The binder covered a patch of loops and strands, edged by a helix, on the Rho-binding antiterminator from Adhaeribacter. Lysines and arginines flanked an exposed tyrosine and an isoleucine there, with a polar loop alongside.

Target sequence: MKETSDVYQPVDTSFREELLTYAKKRKYVSIQYLTDIREYMSARAIIKEIRADEGAELLLLNTGEEIRLDRIIRVEGKPAPGFEDYFACAC

Starting minibinder, 94 residues: SDELEEAFFDFIDEMYEYLNLAFDEKFSGEYGENPEIVFRGKIAKYSRIAQRLMAAARRAGDRERFENYRELLFHIRNFPYYLRRDVREHRRRQ

A model of the two together, with the target as the first chain:
């Protein structure tokens, strides 16, 4: 079972580029992610940009939410790299 | 047109900025304006603009844009309910 780290771990470049493509299209997307306390969250929003912050990258949503890229579980139903089996353990 | 689409997304940004501000005001204990009343004319205007953008996307065969505008139209029409629901969900988490 993969856990998120307190220390930011850079994400796969192709995944980062997929997120930027959603932002350019201004597509309303479904995103599942983990908070700092590993609480499972779901959001539906438009991705505004990816913002750099102290060695990490954050996804900025039009809702004002900022999500570390390495805490994203799934976008539009497609698992983020490293989270392909996450739902199998959702108990 | 590109101008119509930009005006539409400017409104989407305004809608979410208002929601975020109104949520902060309601959470701090200050009950403010009814979003339905504040945005009544704009909800109607931008619902019609969404439908025009959908028609243009359909004519162009752009299914992805069509579906995106249709989903955003749904959210425009339900904006006041989202504000009230967000406050209710926040209270339940407390």
């Amino acid at each position: 079972m993969k856990e998120t780290s307190d220390v930011y771990q850079p994400v796969d470049t192709s995944f980062r580029e997929e997120l930027l493509t959603y932002a350019k299209k201004r597509k309303y997307v479904s995103i599942q992610y983990l908070t700092d306390i590993r609480e499972y969250m779901s959001a539906r929003a438009i991705i505004k940009e990816i913002r750099a912050d102290e060695g990490a990258e954050l996804l900025l949503l039009n809702t004002g939410e900022e999500i570390r890229l390495d805490r994203i579980i799934r976008v539009e139903g497609k698992p983020a790299p490293g989270f392909e089996d996450y739902f199998a353990c959702a108990c | 047109s590109d101008e119509l689409e930009e005006a539409f997304f400017d409104f989407i940004d305004e809608m979410y900025e208002y929601l975020n501000l109104a949520f902060d005001e309601k959470f701090s204990g200050e009950y403010g304006e009814n979003p339905e009343i504040v945005f009544r004319g704009k909800i109607a205007k931008y619902s019609r603009i969404a439908q025009r953008l959908m028609a243009a996307a359909r004519r162009a065969g752009d299914r992805e844009r069509f579906e995106n505008y249709r989903e955003l139209l749904f959210h425009i029409r339900n904006f006041p309910y989202y504000l009230r629901r967000d406050v209710r969900e926040h209270r339940r988490r407390q």

From the binder's helix 1, Glu5, Glu6 and Phe9 met target Arg26, Asp13 met Lys48, and Tyr16 and Asn20 reached the loop bearing Asn62 and Thr63. Helix 4 ran along target Lys25 through Tyr28. All structures and binding outcomes here came from computation, and none was measured. Each variant was compared with the parent sequence, the best design up to that point. Mutations always refer to the binder.

Glu6Asp+Phe9Tyr+Asn68Arg was predicted to impair binding severely, leaving no reliable model of the complex. Glu6 had formed a salt bridge with target Arg26, Phe9 had rested against Arg26 and Ile46, and Asn68 had hydrogen-bonded to the backbone of Arg26 and Tyr28. Arginine may have been too long and too positive for this basic loop, but the three effects could not be separated.

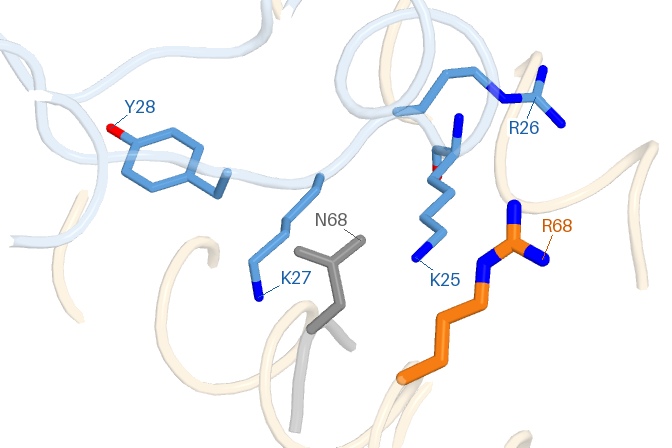
Asn68Arg near target Lys25 through Tyr28, overlaid on the parent's pose, with the old side chain gray, the new one orange and target residues blue. Here and below, any dashes link polar atoms that lie close in one sampled model; the text follows the consensus of the predictions, so the two can differ.

Glu5Asn+Phe9Glu+Glu71Gln was predicted to be highly damaging, and its placement was uncertain. Neutral amides could not reproduce the salt bridges from Glu5 to target Arg26 and from Glu71 to Arg44, while a carboxylate replaced the ring that had covered Ile46. Any of these losses could have mattered.

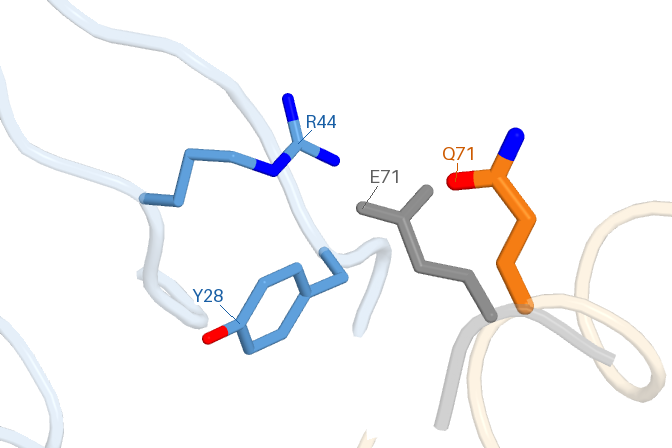
Glu71Gln with target Tyr28 and Arg44, superimposed on the parent's pose.

For Asn20Gln+Glu64Lys, binding was predicted to be greatly impaired, with no dependable arrangement of the chains. Asn20 had hydrogen-bonded to the backbone of target Thr63, a contact that a longer amide might overshoot. Glu64 had paired with target Lys25, so lysine there probably turned attraction into repulsion.

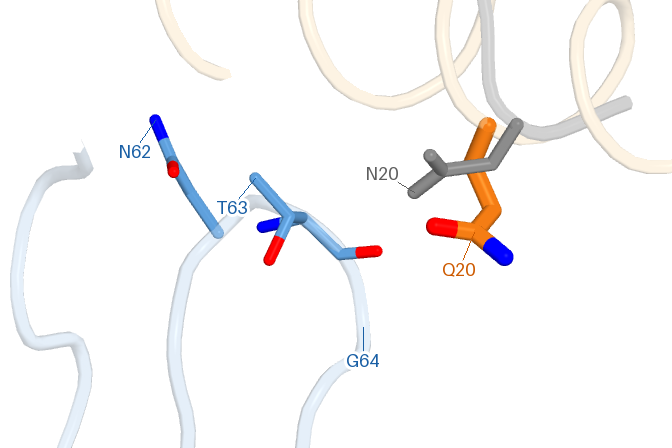
Asn20Gln beside target Asn62, Thr63 and Gly64, overlaid on the parent's pose.

Glu5Gln+Glu6Asp+Leu72Phe was also predicted to be very damaging and could not be positioned reliably. Both acids that had engaged target Arg26 were altered, one neutralized and the other shortened. Leu72 had lain against target Tyr28, where a rigid phenyl ring may have needed more room.

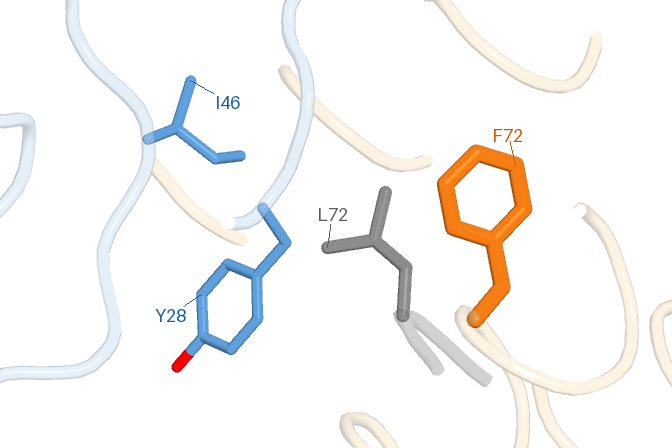
Leu72Phe next to target Tyr28 and Ile46.

Arg93Gln was predicted to be tolerated, with about the same outcome as the parent. Arg93, at the end of helix 4, had only grazed target Met41, and glutamine made no lasting contact. Elsewhere, Glu64 lost its packing against target Lys25 without evident cost. The mutation was not retained.

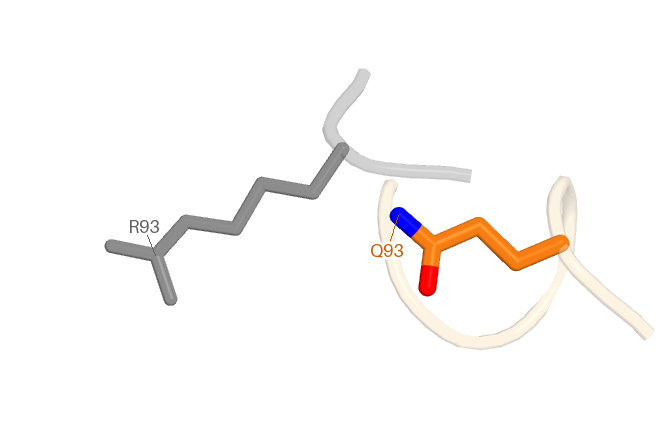
Arg93Gln, with the old binder overlaid on the new pose and no target residue near enough to draw.

Glu6Tyr alone was predicted to impair binding sharply, and the model no longer placed the binder with confidence. Tyrosine is bulky and uncharged and cannot replace a salt bridge to target Arg26. The neighboring Glu5 apparently could not compensate.

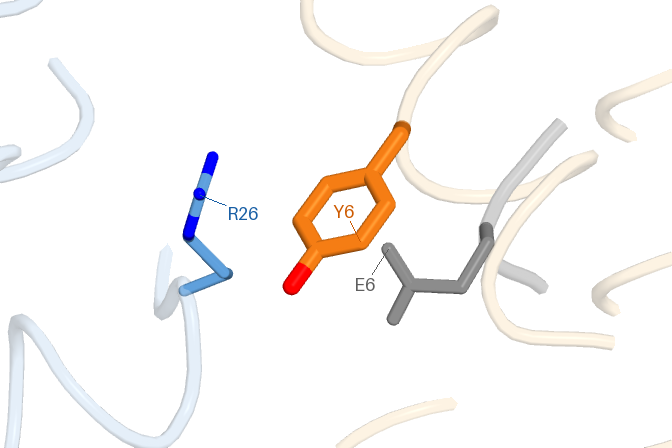
Glu6Tyr beside target Arg26.

Phe9Asp+Glu64Asp was predicted to be severely damaging, yielding no trustworthy complex. Aspartate at position 9 offered a possible charge partner for target Arg26 but gave up the broad nonpolar face that had met Arg26 and Ile46. At position 64 it kept the charge but may have fallen short of target Lys25.

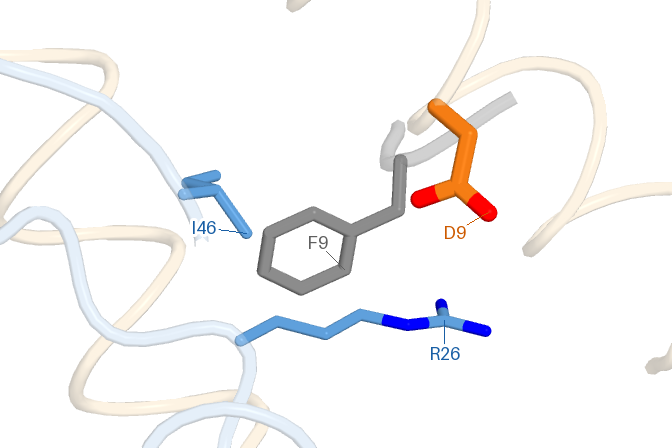
Phe9Asp with target Arg26 and Ile46.

With Asp13Pro, predicted binding was heavily impaired and the binder's position was unresolved. The mutation removed the salt bridge to target Lys48. Proline also lacks the backbone NH that a helix uses for hydrogen bonding, so distortion of helix 1 could have mattered as much as the charge.

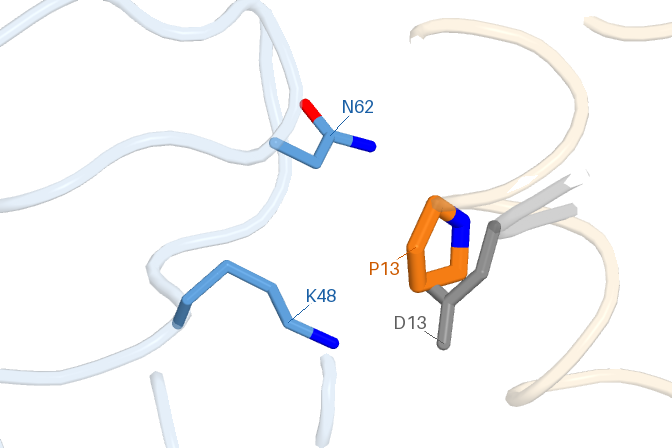
Asp13Pro near target Lys48 and Asn62, superimposed on the parent's pose.

Asn68Val was predicted to be strongly damaging, again without a credible binding arrangement. Asn68 had nestled against target Lys27 while hydrogen-bonding to the backbone on either side, at Arg26 and Tyr28. Valine is similar in size but cannot make those bonds. Together with the earlier arginine variant, this suggested a need for a compact polar side chain.

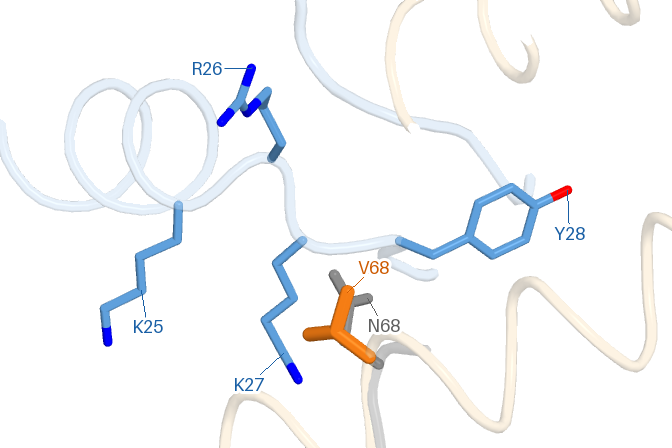
Asn68Val facing target Lys25 through Tyr28, overlaid on the parent's pose.

Glu17Arg was predicted to improve binding. Neither side chain at this helix 1 position made a persistent contact with the target, so direct contacts did not explain the gain. The charge reversal may have acted through longer-range electrostatics or the binder's own structure. This variant became the parent sequence.

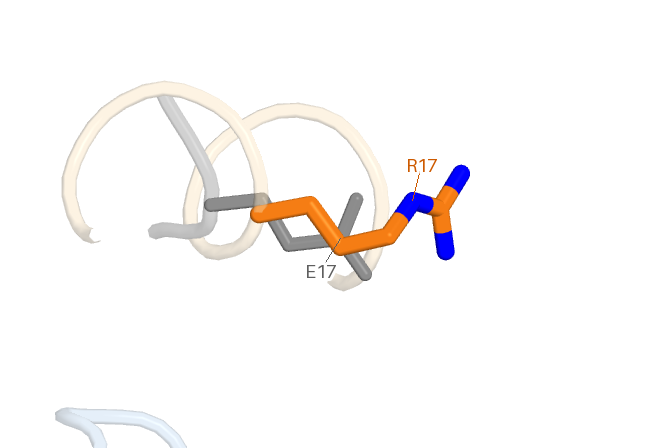
Glu17Arg, with no target residue close enough to be shown.

Glu64Asp+Leu72Met was predicted to impair binding greatly, and no reliable complex emerged. In the new parent, Glu64 had formed salt bridges to target Lys25 and Lys27, and Leu72 had touched Tyr28 and Ile46. Both substitutions were conservative, but a shorter acid and an unbranched, flexible chain may have lacked the reach and shape these sites needed.

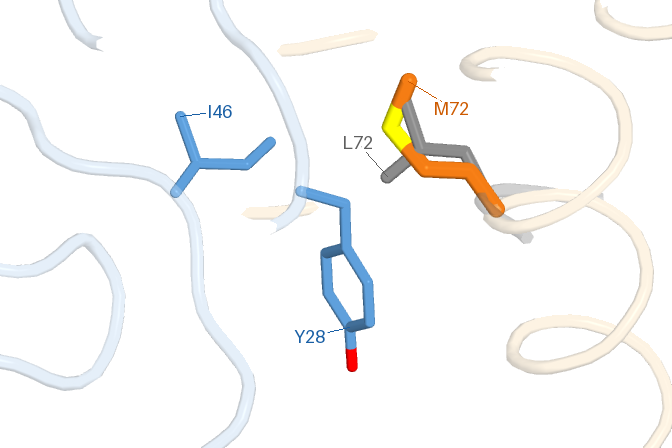
Leu72Met beside target Tyr28 and Ile46.

Phe9Asn+Tyr16Leu+Asn20His was predicted to be very damaging, leaving the binding mode uncertain. It removed the Phe9 ring from target Arg26 and the Tyr16 hydrogen bond from Tyr28. It also put a larger side chain where Asn20, in this parent, had bonded to the backbone of target Asn62. No single cause could be assigned.

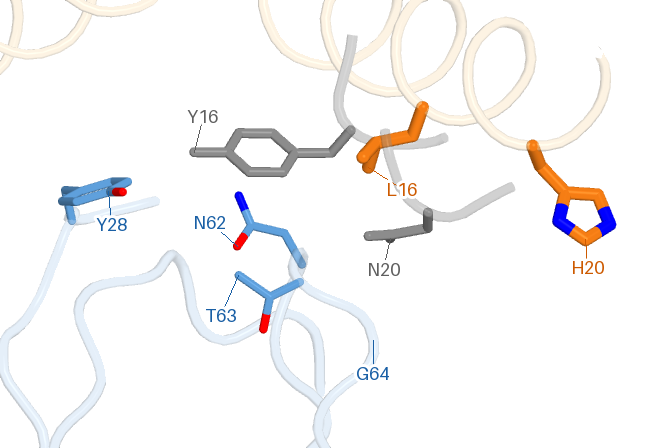
Tyr16Leu and Asn20His near target Tyr28, Asn62, Thr63 and Gly64, superimposed on the parent's pose.

His75Glu+Asp86Ser was predicted to leave binding essentially unchanged. Glutamate lay against target Tyr28 and hydrogen-bonded to it, as histidine had, which suggested that either polar group could serve. Position 86 had no stable target contact before or after. Elsewhere, Phe9 regained target Ile46, while Glu64 lost Lys27 and Glu71 lost Tyr28. The parent was kept.

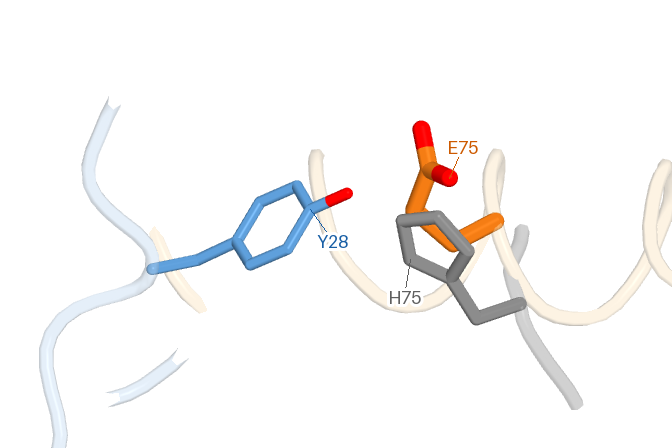
His75Glu next to target Tyr28.

Tyr16Phe was predicted to impair binding. Without the hydroxyl, the hydrogen bond to target Tyr28 disappeared, although the ring made contact with Tyr28, Asn62 and Thr63. Asp13 gained a hydrogen bond to target Asn62 and Phe9 reached Ile46, but Asn20 lost its bond to the Asn62 backbone, Glu64 lost Lys27 and Leu72 lost Ile46. In this background the exchange seemed unfavorable.

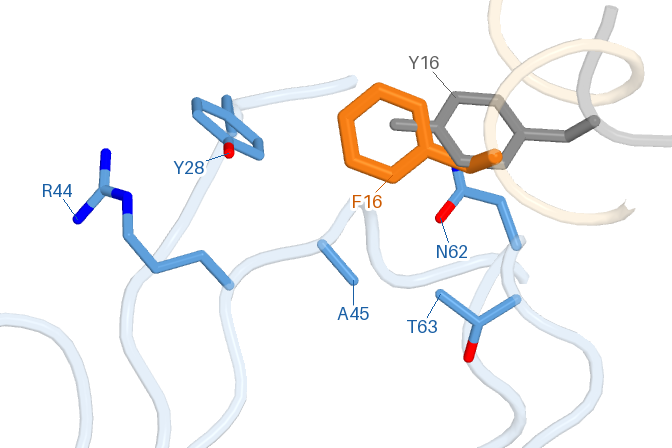
Tyr16Phe among target Tyr28, Arg44, Ala45, Asn62 and Thr63.

Tyr16Phe+Ala22Arg was predicted to be advantageous. Phe16 again gave up the hydrogen bond, but its contacts now included target Ala45 as well as Tyr28, Asn62 and Thr63. Asp13 pressed against target Lys48 and bonded to Asn62, and Leu72 kept Ile46. Since Tyr16Phe alone had been unfavorable, the difference pointed to Ala22Arg. That loop residue made no lasting target contact, so its effect was presumably indirect, perhaps on how helix 1 sat. Both mutations entered the parent sequence.

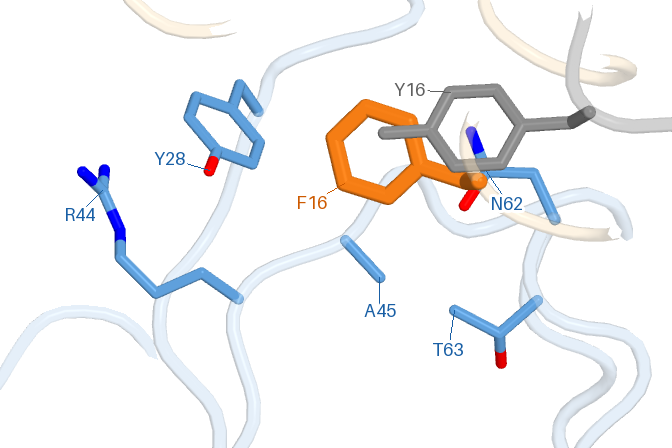
Tyr16Phe in the variant carrying Ala22Arg, with target Tyr28, Arg44, Ala45, Asn62 and Thr63.

For Phe16Trp+Arg17Tyr+Glu64Ile, the prediction was severely impaired binding, with no well-defined complex. Tryptophan may have crowded the space Phe16 had filled between target Tyr28 and the Asn62 loop. The variant also removed Arg17, which had only brushed that loop, and the acid that had paired with target Lys25.

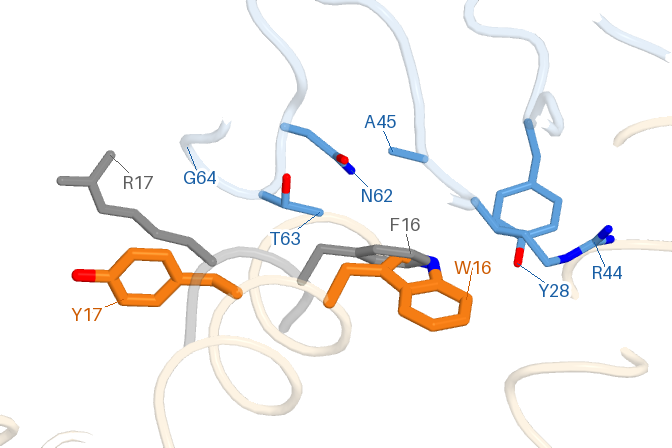
Phe16Trp and Arg17Tyr near target Tyr28, Arg44, Ala45, Asn62, Thr63 and Gly64.

Ile12Phe+Phe16Ser was predicted to be damaging. Ile12 had made only marginal contact, whereas Phe12 reached target Tyr28 and Ile46. Ser16 hydrogen-bonded to target Asn62 and still touched Thr63, but left Tyr28 and Ala45. Asn68 also lost its packing with target Lys27, and His75 its bond to Tyr28. A ring one helical turn away apparently did not substitute for one at position 16.

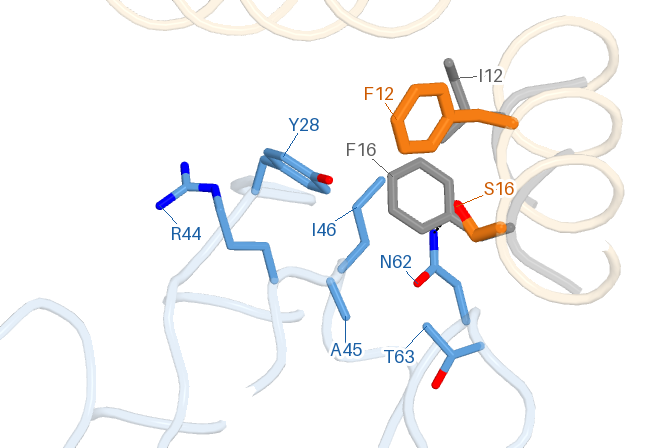
Phe16Ser and Ile12Phe with target Tyr28, Arg44, Ala45, Ile46, Asn62 and Thr63.

Phe74Glu+His75Glu+Asp86Val was predicted to improve binding. His75 had only hydrogen-bonded to target Tyr28 in this parent, whereas Glu75 both bonded to it and lay against it. Positions 74 and 86 had no sustained target contact in either form. Added negative charge may have suited the basic patch, but His75Glu had been part of a neutral variant earlier, and no mutation could be credited alone. All three were carried forward.

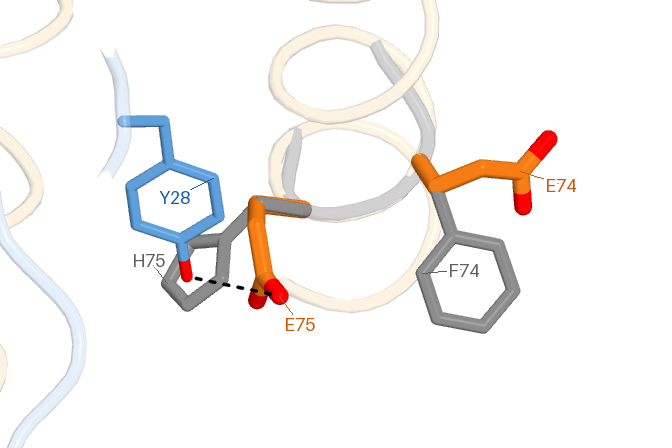
His75Glu and Phe74Glu, shown with target Tyr28.

That variant was the best overall, combining Tyr16Phe+Glu17Arg+Ala22Arg+Phe74Glu+His75Glu+Asp86Val. It was predicted to bind far better than the starting design, with a confidently modelled interface.

Final sequence: SDELEEAFFDFIDEMFRYLNLRFDEKFSGEYGENPEIVFRGKIAKYSRIAQRLMAAARRAGDRERFENYRELLEEIRNFPYYLRRVVREHRRRQ

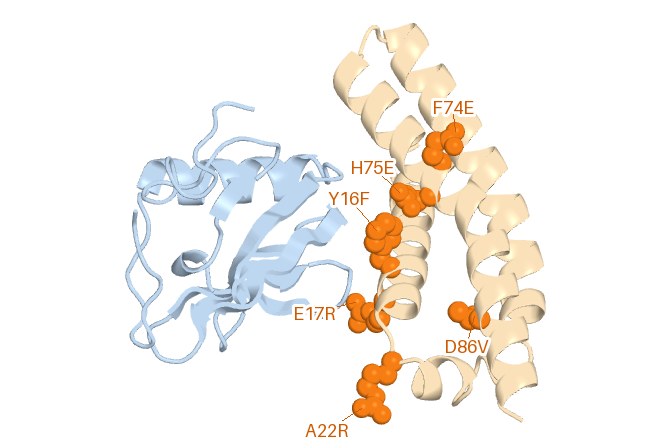
The whole final complex, with the target pale blue, the binder pale orange and side chains that differ from the start as orange spheres.

For this target, the predictions favored acids facing the basic residues: binder Glu5 and Glu6 at Arg26, Asp13 at Lys48, Glu64 at Lys25 and Glu71 at Arg44. Within that charged rim, they favored Phe9 against target Arg26 and Ile46, Leu72 against Tyr28 and Ile46, and a ring at position 16, with phenylalanine preferred only alongside Arg22. Compact amides at positions 20 and 68 suited the target's exposed loop backbone, and histidine or glutamate at 75 could hydrogen-bond to Tyr28. Some gains came from positions without steady contact, notably 17 and 22.

The clearest things to avoid were tyrosine at position 6, proline at 13 and valine at 68, each strongly unfavorable alone. The predictions also disfavored shortening, neutralizing or reversing the other interface acids, replacing Phe9, Asn20 or Leu72, and putting a non-aromatic or oversized side chain at 16, although that evidence came only from combined mutations.